The target is a bacterial DUF86 domain-containing protein.

Target sequence: MSRSLKLYLEDILNSIRKIKSYTNQMTQAELSEDELKFDAVVYNLQIIGEATKNIPEDIRDRQIHIEWKKIIALRNIITHAYFSIDDEIVWDIIQTKLDPLKTCIELILKTENLEDNNEL

Starting nanobody, numbered sequentially along the chain: EVQLLESGGGEVQPGGSLRLSCAASGFTFSDYWMSWYRQAPGKQREWVSVIDDEDGELYAESVKGRFTISRDNAKNTLYLQMSSLRAEDTAVYYCARIRFIGPYSSEKSWGQGTLVTVKP

The two are predicted to dock like this:
């Protein structure tokens, strides 16, 4: 079933929120040793990677202020992680890469008029 | 047999630049993720940067904006361009090939290392 662009962008934001919640106040060693949480983190990273693939190229052409090279690089690493991923790289993504991605996705939602506004 | 040979290390002043090379043989270079790690005296080896088989790149936050990973598949060579070097960058730098062996697991083949010393 096809999903709208809005739903893909919201999937990214929701999965970022889940990862940050799951790893709150954890160390890298604690995450690496918690197989259940590690699996949940990797699963949500895969959701982010797949949803990011569905951002149309014409969005990239309109959103010229967004650093697309960085987003595409992150997506590529994440999607290759579908079968396997290094725990040190996962930890770095959690600590340093998700917040910049969140900011970019929120900006796309706003500037493409995809935010909920039923209240108006 | 997988062989990785680093070169380009040496002594440099703070703020200086160096380019590390890693000559690879014994495998199809273009098929693999390649990475740089470093180990400062008395410390555990830490991840620096990775480049995937489709030119996706990620960097540890401590080196972002200062280091650039690249690969030349025709020459079977991995590079790390280092600039704005600081004393904390002093370490033995290792080239590694990443082979994924399961969903969350990788095997790394390591080079011998090349020493980078940033003089105080």
């Amino acid at each position: 079933m096809s999903r709208s662009l809005k739903l893909y962008l919201e999937d990214i934001l929701n999965s970022i929120r889940k990862i940050k919640s799951y790893t709150n106040q954890m160390t890298q060693a604690e995450l690496s040793e918690d197989e259940l949480k590690f699996d949940a983190v990797v699963y949500n990273l895969q959701i982010i990677g797949e949803a990011t693939k569905n951002i149309p190229e014409d969005i990239r052409d309109r959103q010229i202020h967004i650093e697309w090279k960085k987003i595409i690089a992150l997506r590529n690493i994440i999607t290759h992680a579908y079968f396997s991923i290094d725990d040190e790289i996962v930890w770095d993504i959690i600590q340093t890469k998700l917040d910049p991605l969140k900011t970019c996705i929120e900006l796309i939602l706003k500037t493409e008029n995809l935010e909920d506004n039923n209240e108006l | 047999e997988v062989q990785l040979l680093e070169s380009g290390g040496g002594e440099v002043q703070p703020g200086g630049s160096l380019r590390l090379s890693c000559a690879a043989s014994g495998f199809t270079f273009s098929d693999y993720w390649m990475s740089w790690y470093r180990q400062a005296p008395g410390k555990q080896r830490e991840w620096v940067s990775v480049i995937d088989d489709e030119d996706g790149e990620l960097y540890a936050e401590s080196v972002k904006g200062r280091f650039t990973i690249s690969r030349d598949n025709a020459k079977n060579t991995l590079y790390l361009q280092m600039s704005s070097l600081r004393a904390e960058d002093t370490a033995v730098y290792y080239c590694a090939r990443i082979r994924f062996i399961g969903p969350y697991s990788s095997e790394k083949s390591w080079g011998q290392g090349t020493l980078v010393t940033v003089k105080p």

All structures and binding effects here come from computed models of the complex, not from measurements.

## Step 1: Three swaps in CDR2

With G56L, L58P and Y59N together, computed binding goes down. In the starting nanobody, Leu58 rests against the target's Leu74, Ile77, Ile93 and Lys97, while Tyr59 makes a backbone hydrogen bond to Lys97. The variant cannot be placed reliably. Proline may distort this stretch of backbone, though the other swaps could also be responsible.

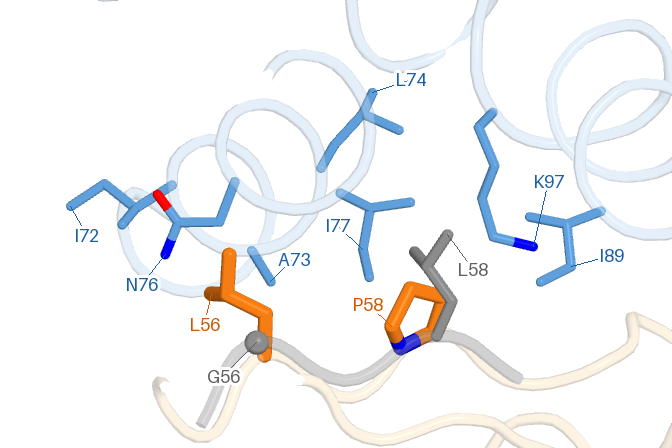
L58P and G56L overlaid on the parent's pose near target Ala73, Leu74, Ile77 and Lys97, with old side chains gray, new ones orange and target residues blue. These views use one predicted model apiece and draw its polar contacts as dashes; only those that persist from model to model count as bonds in the text.

## Step 2: Positions 52, 59 and 103

The combination of D52F, Y59Q and P103V ranks worse than the start. Binder Asp52 originally just brushes target Asn76, and Pro103 grazes target Phe83 and Ser84. With no dependable model of the new complex, the contacts don't explain the loss.

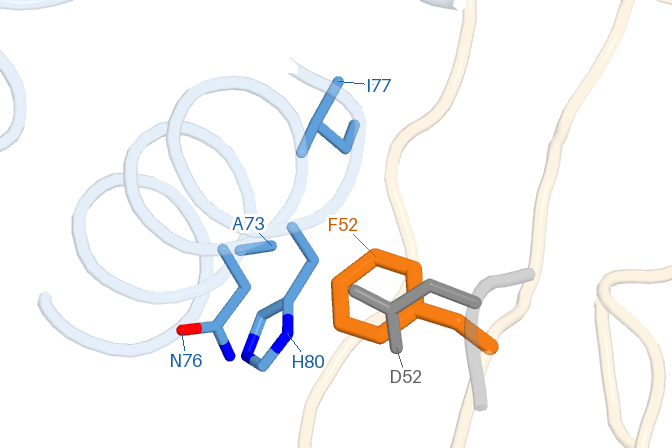
D52F beside target Ala73, Asn76, Ile77 and His80.

## Step 3: Lysine at 100

F100K, in CDR3, is predicted to be beneficial. The phenylalanine lay against target Ser84. Lysine touches both Phe83 and Ser84 and hydrogen-bonds to the backbone of Tyr82 and Phe83, suggesting that a flexible chain with a donor at its tip suits this spot. Binder Tyr37 and Lys108 also gain polar contacts with target Glu88. This design becomes the parent for subsequent swaps.

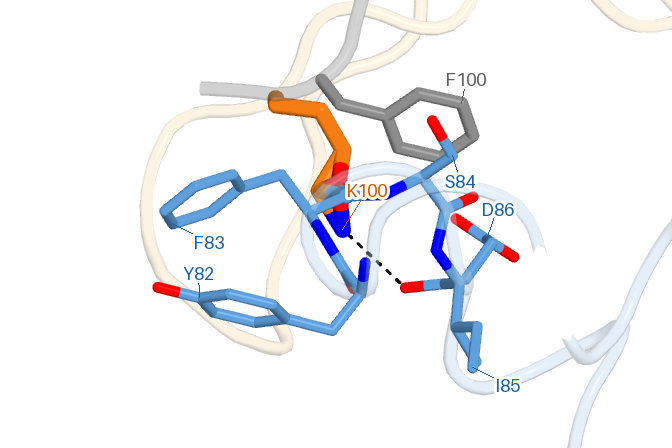
F100K with target Tyr82, Phe83 and Ser84.

## Step 4: Positions 50, 104 and 108

Computed binding falls sharply with V50K, Y104N and K108N, and no convincing pose emerges. In the parent, Val50 sits on target Ile89, Tyr104 meets target Phe38 and Asp39, and Lys108 forms salt bridges with target Asp86 and Glu88. Putting a charge against isoleucine could be costly, as could losing the ring or the bridges, but this step cannot separate them.

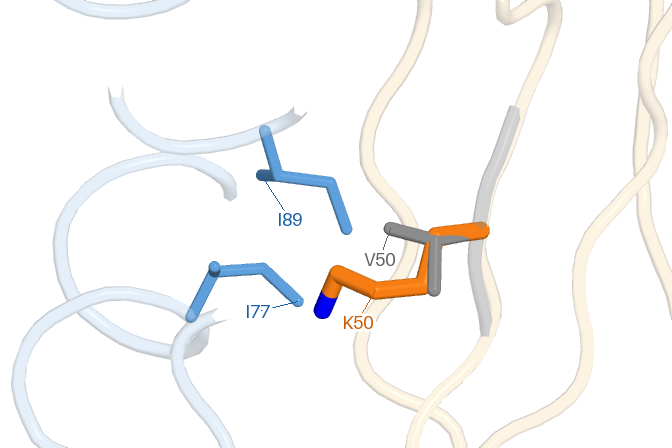
V50K superimposed on the parent's pose, near target Ile77 and Ile89.

## Step 5: Arginine at 58, tyrosine at 98

A variant carrying L58R and I98Y is expected to be a much weaker binder. The parent's Leu58 covers target Leu74, Ile77 and Ile93, whereas its Ile98 only skims Asp86 and Ile89. That greasy patch is plausibly a poor home for arginine, although the variant's placement is uncertain and the bulkier tyrosine may contribute.

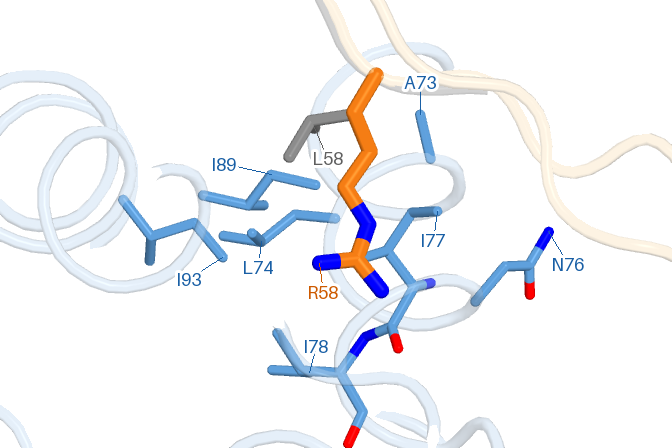
L58R laid over the parent's pose, among target Leu74, Ile77 and Ile93.

## Step 6: Arginine at 103

P103R is predicted to be neutral. The binder's proline hardly reaches target Tyr82, while arginine extends to a salt bridge with target Asp39. An exposed ion pair may gain little over leaving both charges in water. The parent keeps its proline.

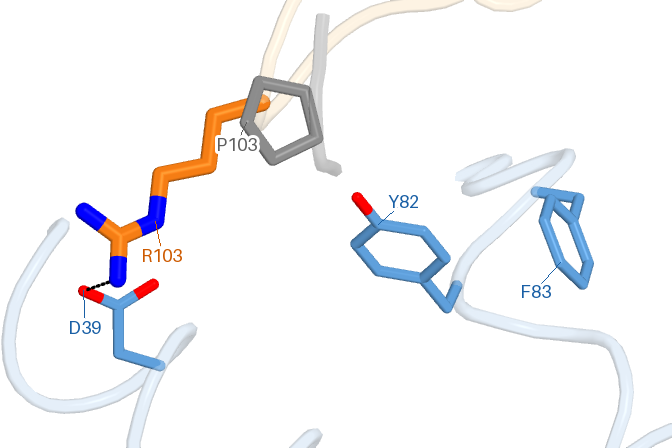
P103R with target Asp39, Tyr82 and Phe83.

## Step 7: Glutamine at 54

E54Q leaves computed binding about where it was. Glutamine settles against target His80, which the binder's glutamate only grazed. Neither the charge nor the closer fit seems to matter much, and the swap is not kept.

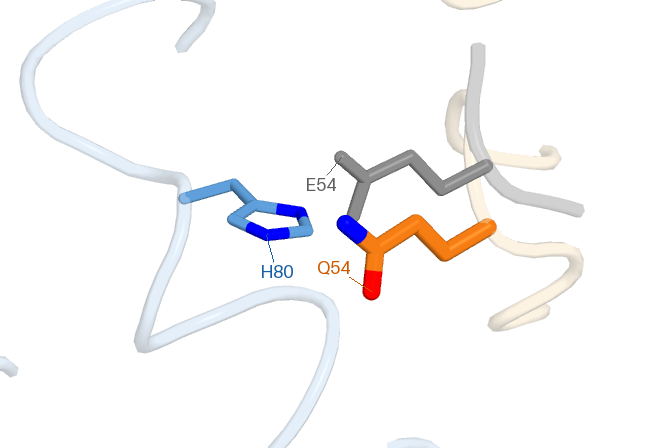
E54Q next to target His80.

## Step 8: Moving an aspartate along CDR2

Together, D52N and G56D rank better. Binder Gly56 offered little to the target, but Asp56 hydrogen-bonds to Asn76 and lies against both Asn76 and Ile77. Meanwhile, binder residue 52 eases away from Ile77, and Lys108 loses its bridge to target Glu88. The new polar contact is a plausible source of the gain, and both swaps carry forward.

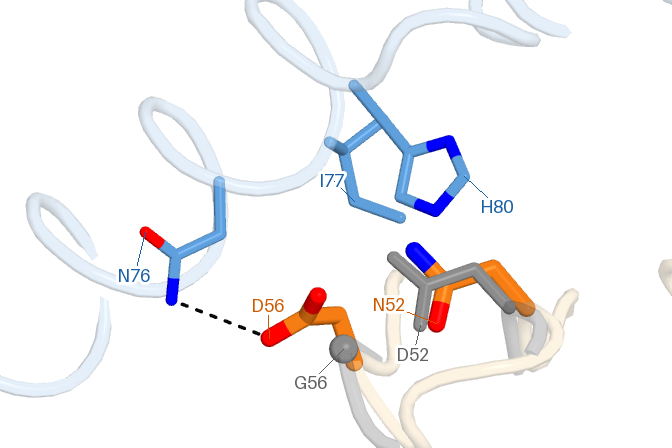
G56D and D52N near target Asn76, Ile77 and His80.

## Step 9: Valine at 33, serine at 56

Pairing W33V with D56S makes little difference to computed binding. Binder Trp33, in CDR1, spans target Ile77, His80, Tyr82, Phe83 and Ile85, and valine holds none of them. Ser56 preserves the hydrogen bond to target Asn76, and binder Asn52 moves onto Ile77. That may compensate in part, but the contacts don't fully explain the tolerance. The parent stays.

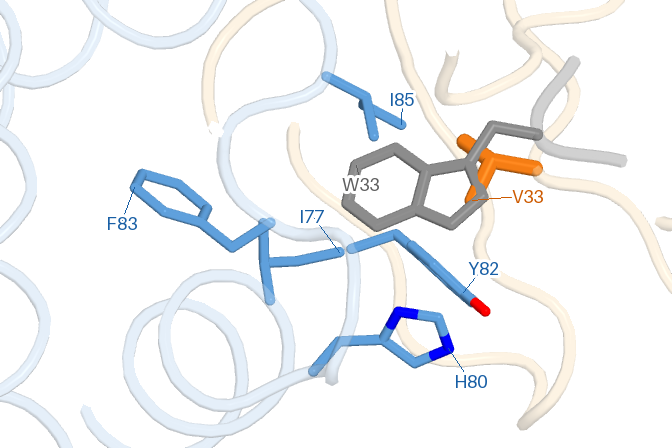
W33V facing target Ile77, His80, Tyr82, Phe83 and Ile85.

## Step 10: Alanine at 54, leucine at 56

E54A plus D56L is predicted to be strongly deleterious. The parent's Glu54 touches target His80, and its Asp56 hydrogen-bonds to target Asn76. A leucine side chain cannot make that bond, which may be part of the problem. With two swaps and no trustworthy pose, the cause remains open.

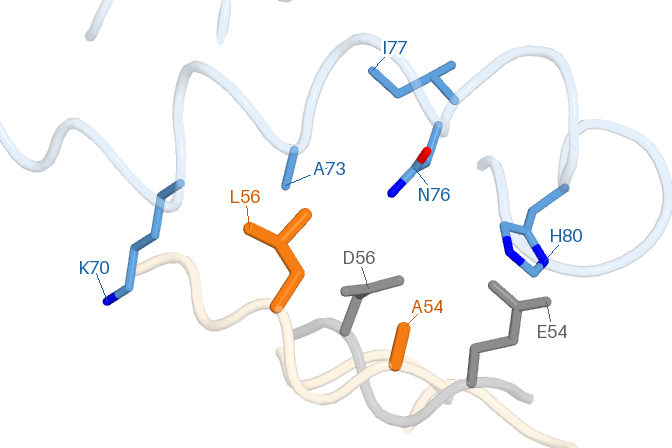
D56L and E54A with target Ala73, Asn76, Ile77 and His80.

## Step 11: Serine at 101, arginine at 104

Computed binding goes up with I101S and Y104R. Binder residue 101 has no lasting contact in either form. At 104, tyrosine lay on target Phe38 and Asp39; arginine keeps Phe38, adds Glu35 and hydrogen-bonds to the backbone of Ser32. Its reach and donor groups probably help, even as binder Tyr37 and Asp53 lose hydrogen bonds to target Glu88 and His80. Both swaps join the parent.

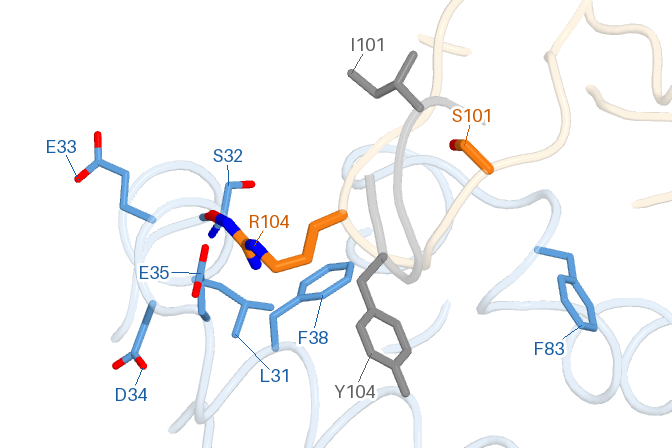
Y104R and I101S with target Ser32, Glu35, Phe38 and Phe83.

## Step 12: Asparagine at 105

S105N ranks better and is kept. The binder's serine had no stable partner, and asparagine only just reaches target Asp87. The benefit may be indirect: binder Arg104 gives up target Glu35 and forms a salt bridge with Asp87, while binder Ile98 comes to rest on target Ser84.

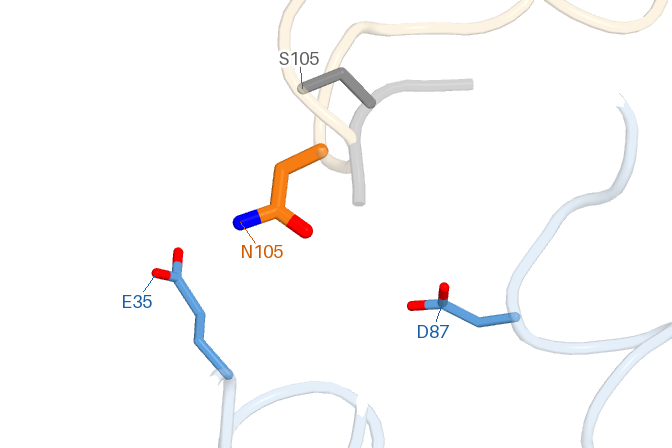
S105N near target Glu35 and Asp87.

## Step 13: Positions 56, 57 and 100

D56S, E57T and K100P are expected to make a weaker binder. Ser56 retains the hydrogen bond to target Asn76 but lets go of Ala73, and binder positions 57 and 100 make only glancing contact before and after. Elsewhere, binder Trp33 loses target Ile85 and Ile98 loses target Ser84. Proline might be reshaping CDR3, though its effect is not isolated.

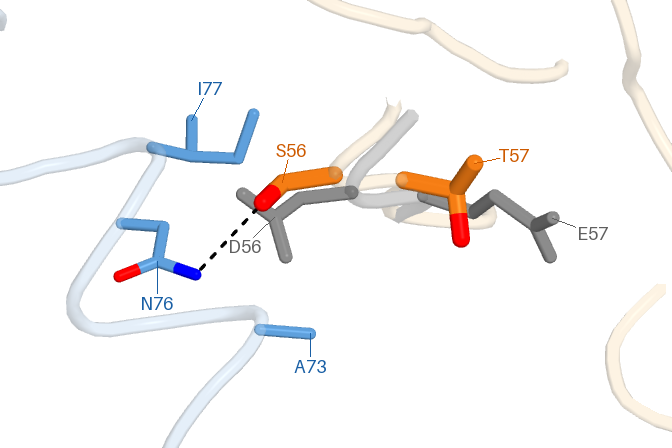
D56S and E57T beside target Ala73, Asn76 and Ile77.

## Step 14: Three swaps in CDR3

R99E, P103R and S106A raise computed binding, and all three enter the parent. None of the new side chains does more than brush the target, so the loop may be helping other residues settle. Binder Asp56 now meets target Ile77, Arg104 meets target Tyr82, and Glu61 gains a backbone hydrogen bond to target Asp92, while Leu58 leaves target Leu74. P103R alone was neutral in an earlier parent, and no single swap can take the credit.

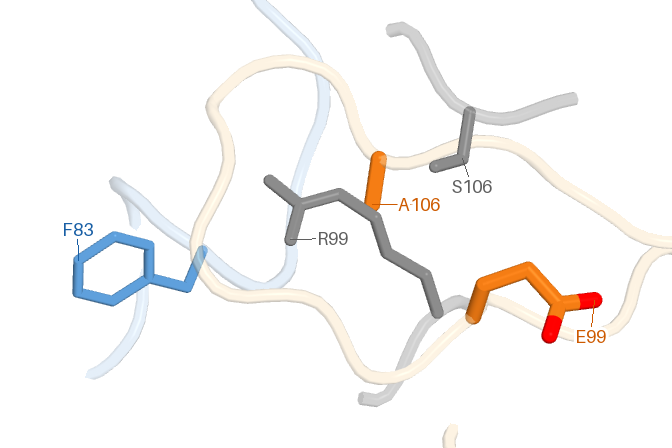
R99E and S106A near target Phe83, with the old binder overlaid on the new pose.

## Step 15: Asparagine at 104

R104N is predicted to be deleterious. The binder's arginine links the target's Ser32 backbone, the rings of Phe38 and Tyr82, and the charge of Asp87. Asparagine, shorter and uncharged, maintains none of these, and framework Trp47 also loses hold of target Glu88. This lone swap supports the idea that Arg104 matters in its own right.

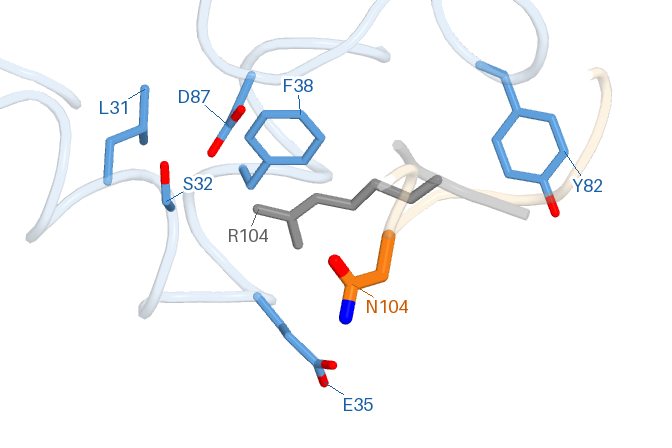
R104N among target Ser32, Phe38, Tyr82 and Asp87.

## Step 16: Threonine at 101

S101T ranks about level with the parent. The binder's serine makes no consistent contact, and threonine merely grazes target Phe83. An extra methyl group apparently offers little here, so serine stays.

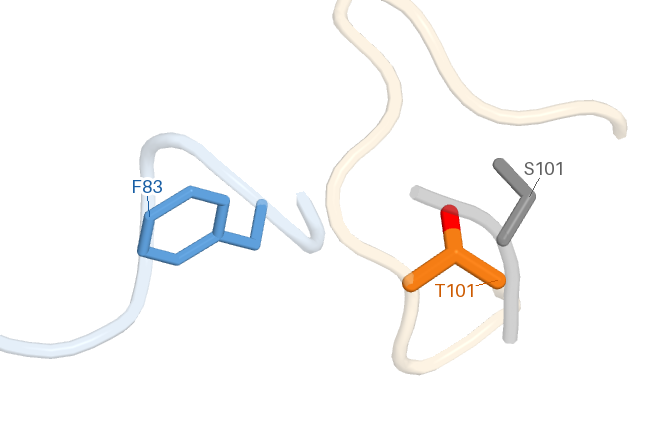
S101T beside target Phe83.

## Step 17: Glycine at 56

Computed binding drops with D56G. Removing the side chain takes away its hydrogen bond to target Asn76 and most of its contact with Ala73 and Ile77. Binder Asn52 and Glu54 pick up hydrogen bonds to Asn76, but these seem insufficient, and Leu58 slips off target Lys97. Because Asn52 is still present, this reversal shows that the predictions favor Asp56 itself.

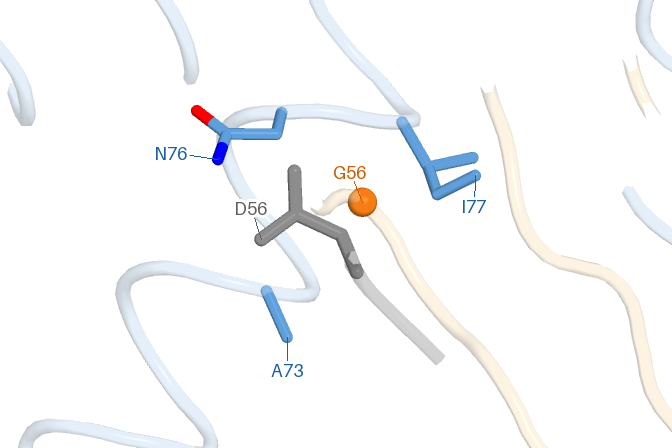
D56G with target Ala73, Asn76 and Ile77.

## Step 18: Serine at 32

The predicted effect of Y32S is neutral. Neither side chain at this CDR1 position engages the target steadily, which probably explains why the ring is dispensable. The parent is unchanged.

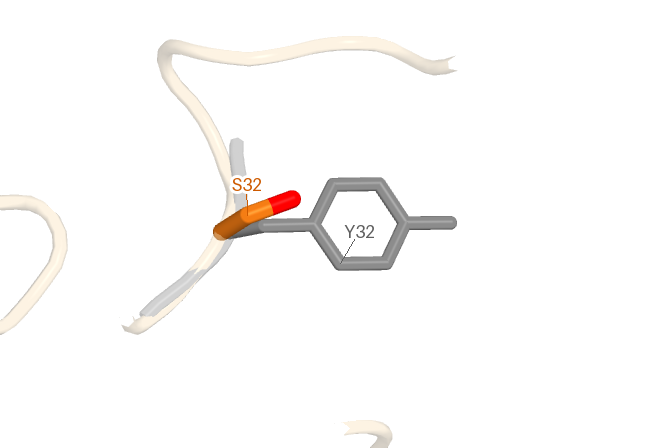
Y32S, with no target residue near enough to draw.

## Step 19: Leucine at 33

W33L ranks worse. The binder's tryptophan covers target Ile77, His80, Ser84 and Ile85, whereas leucine meets Phe83 and the nanobody shifts position. Binder Arg104 also loses target Tyr82. The broad ring may help steady this pose, though it is not always required: valine was tolerated alongside D56S in an earlier parent.

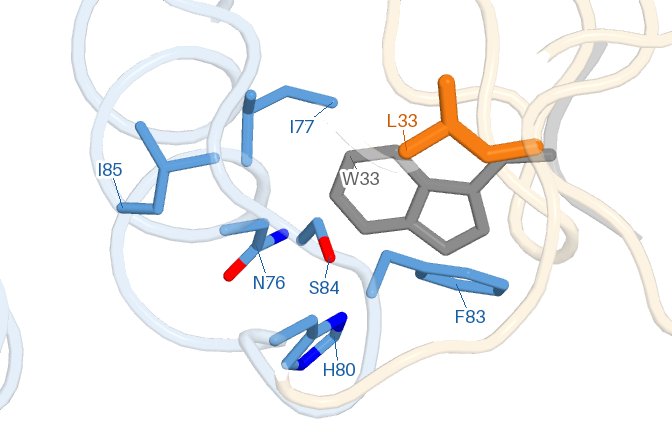
W33L near target Ile77, His80, Phe83, Ser84 and Ile85.

## The resulting design

The best design is the parent from step 14, which ranks far better than the start and has a confidently predicted interface. It carries D52N, G56D, R99E, F100K, I101S, P103R, Y104R, S105N and S106A.

Final sequence: EVQLLESGGGEVQPGGSLRLSCAASGFTFSDYWMSWYRQAPGKQREWVSVINDEDDELYAESVKGRFTISRDNAKNTLYLQMSSLRAEDTAVYYCARIEKSGRRNAEKSWGQGTLVTVKP

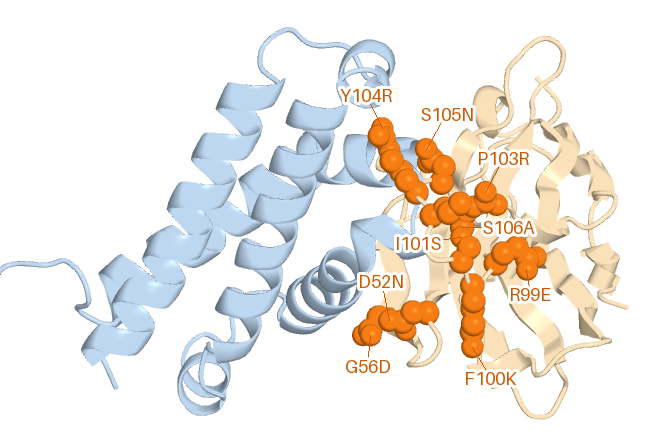
The whole final complex, with the target pale blue, the binder pale orange and side chains that differ from the start as orange spheres.

## What this target wants

The predictions favor hydrophobic contact around target Ile77, flanked by polar interactions. Binder Trp33 and Leu58 share that isoleucine, with Leu58 extending to Ile93 and Lys97. The framework contributes too: Trp47 lies on target Glu88, Ile89 and Asp92, Tyr37 hydrogen-bonds to target Asp86, and Glu61 pairs with target Lys97, which also has a backbone hydrogen bond with binder Tyr59.

At binder position 56, the models prefer a short polar side chain, especially aspartate, that can hydrogen-bond to target Asn76. In CDR3 they favor donors and positive charges facing the target's acids. Arg104 bridges to Asp87 while reaching Ser32, Phe38 and Tyr82; Asn105 hydrogen-bonds to Asp87 in the final model; and Lys108 pairs with Asp86. Lysine also outranks phenylalanine at binder position 100, although its direct contacts later fade.

The clearest swaps to avoid are R104N, D56G and W33L, each of which lowers computed binding alone. Evidence from combined swaps, which is less certain, also argues against lysine at 50, leucine at 56, proline or arginine at 58, proline at 100 and removing the charge at 108.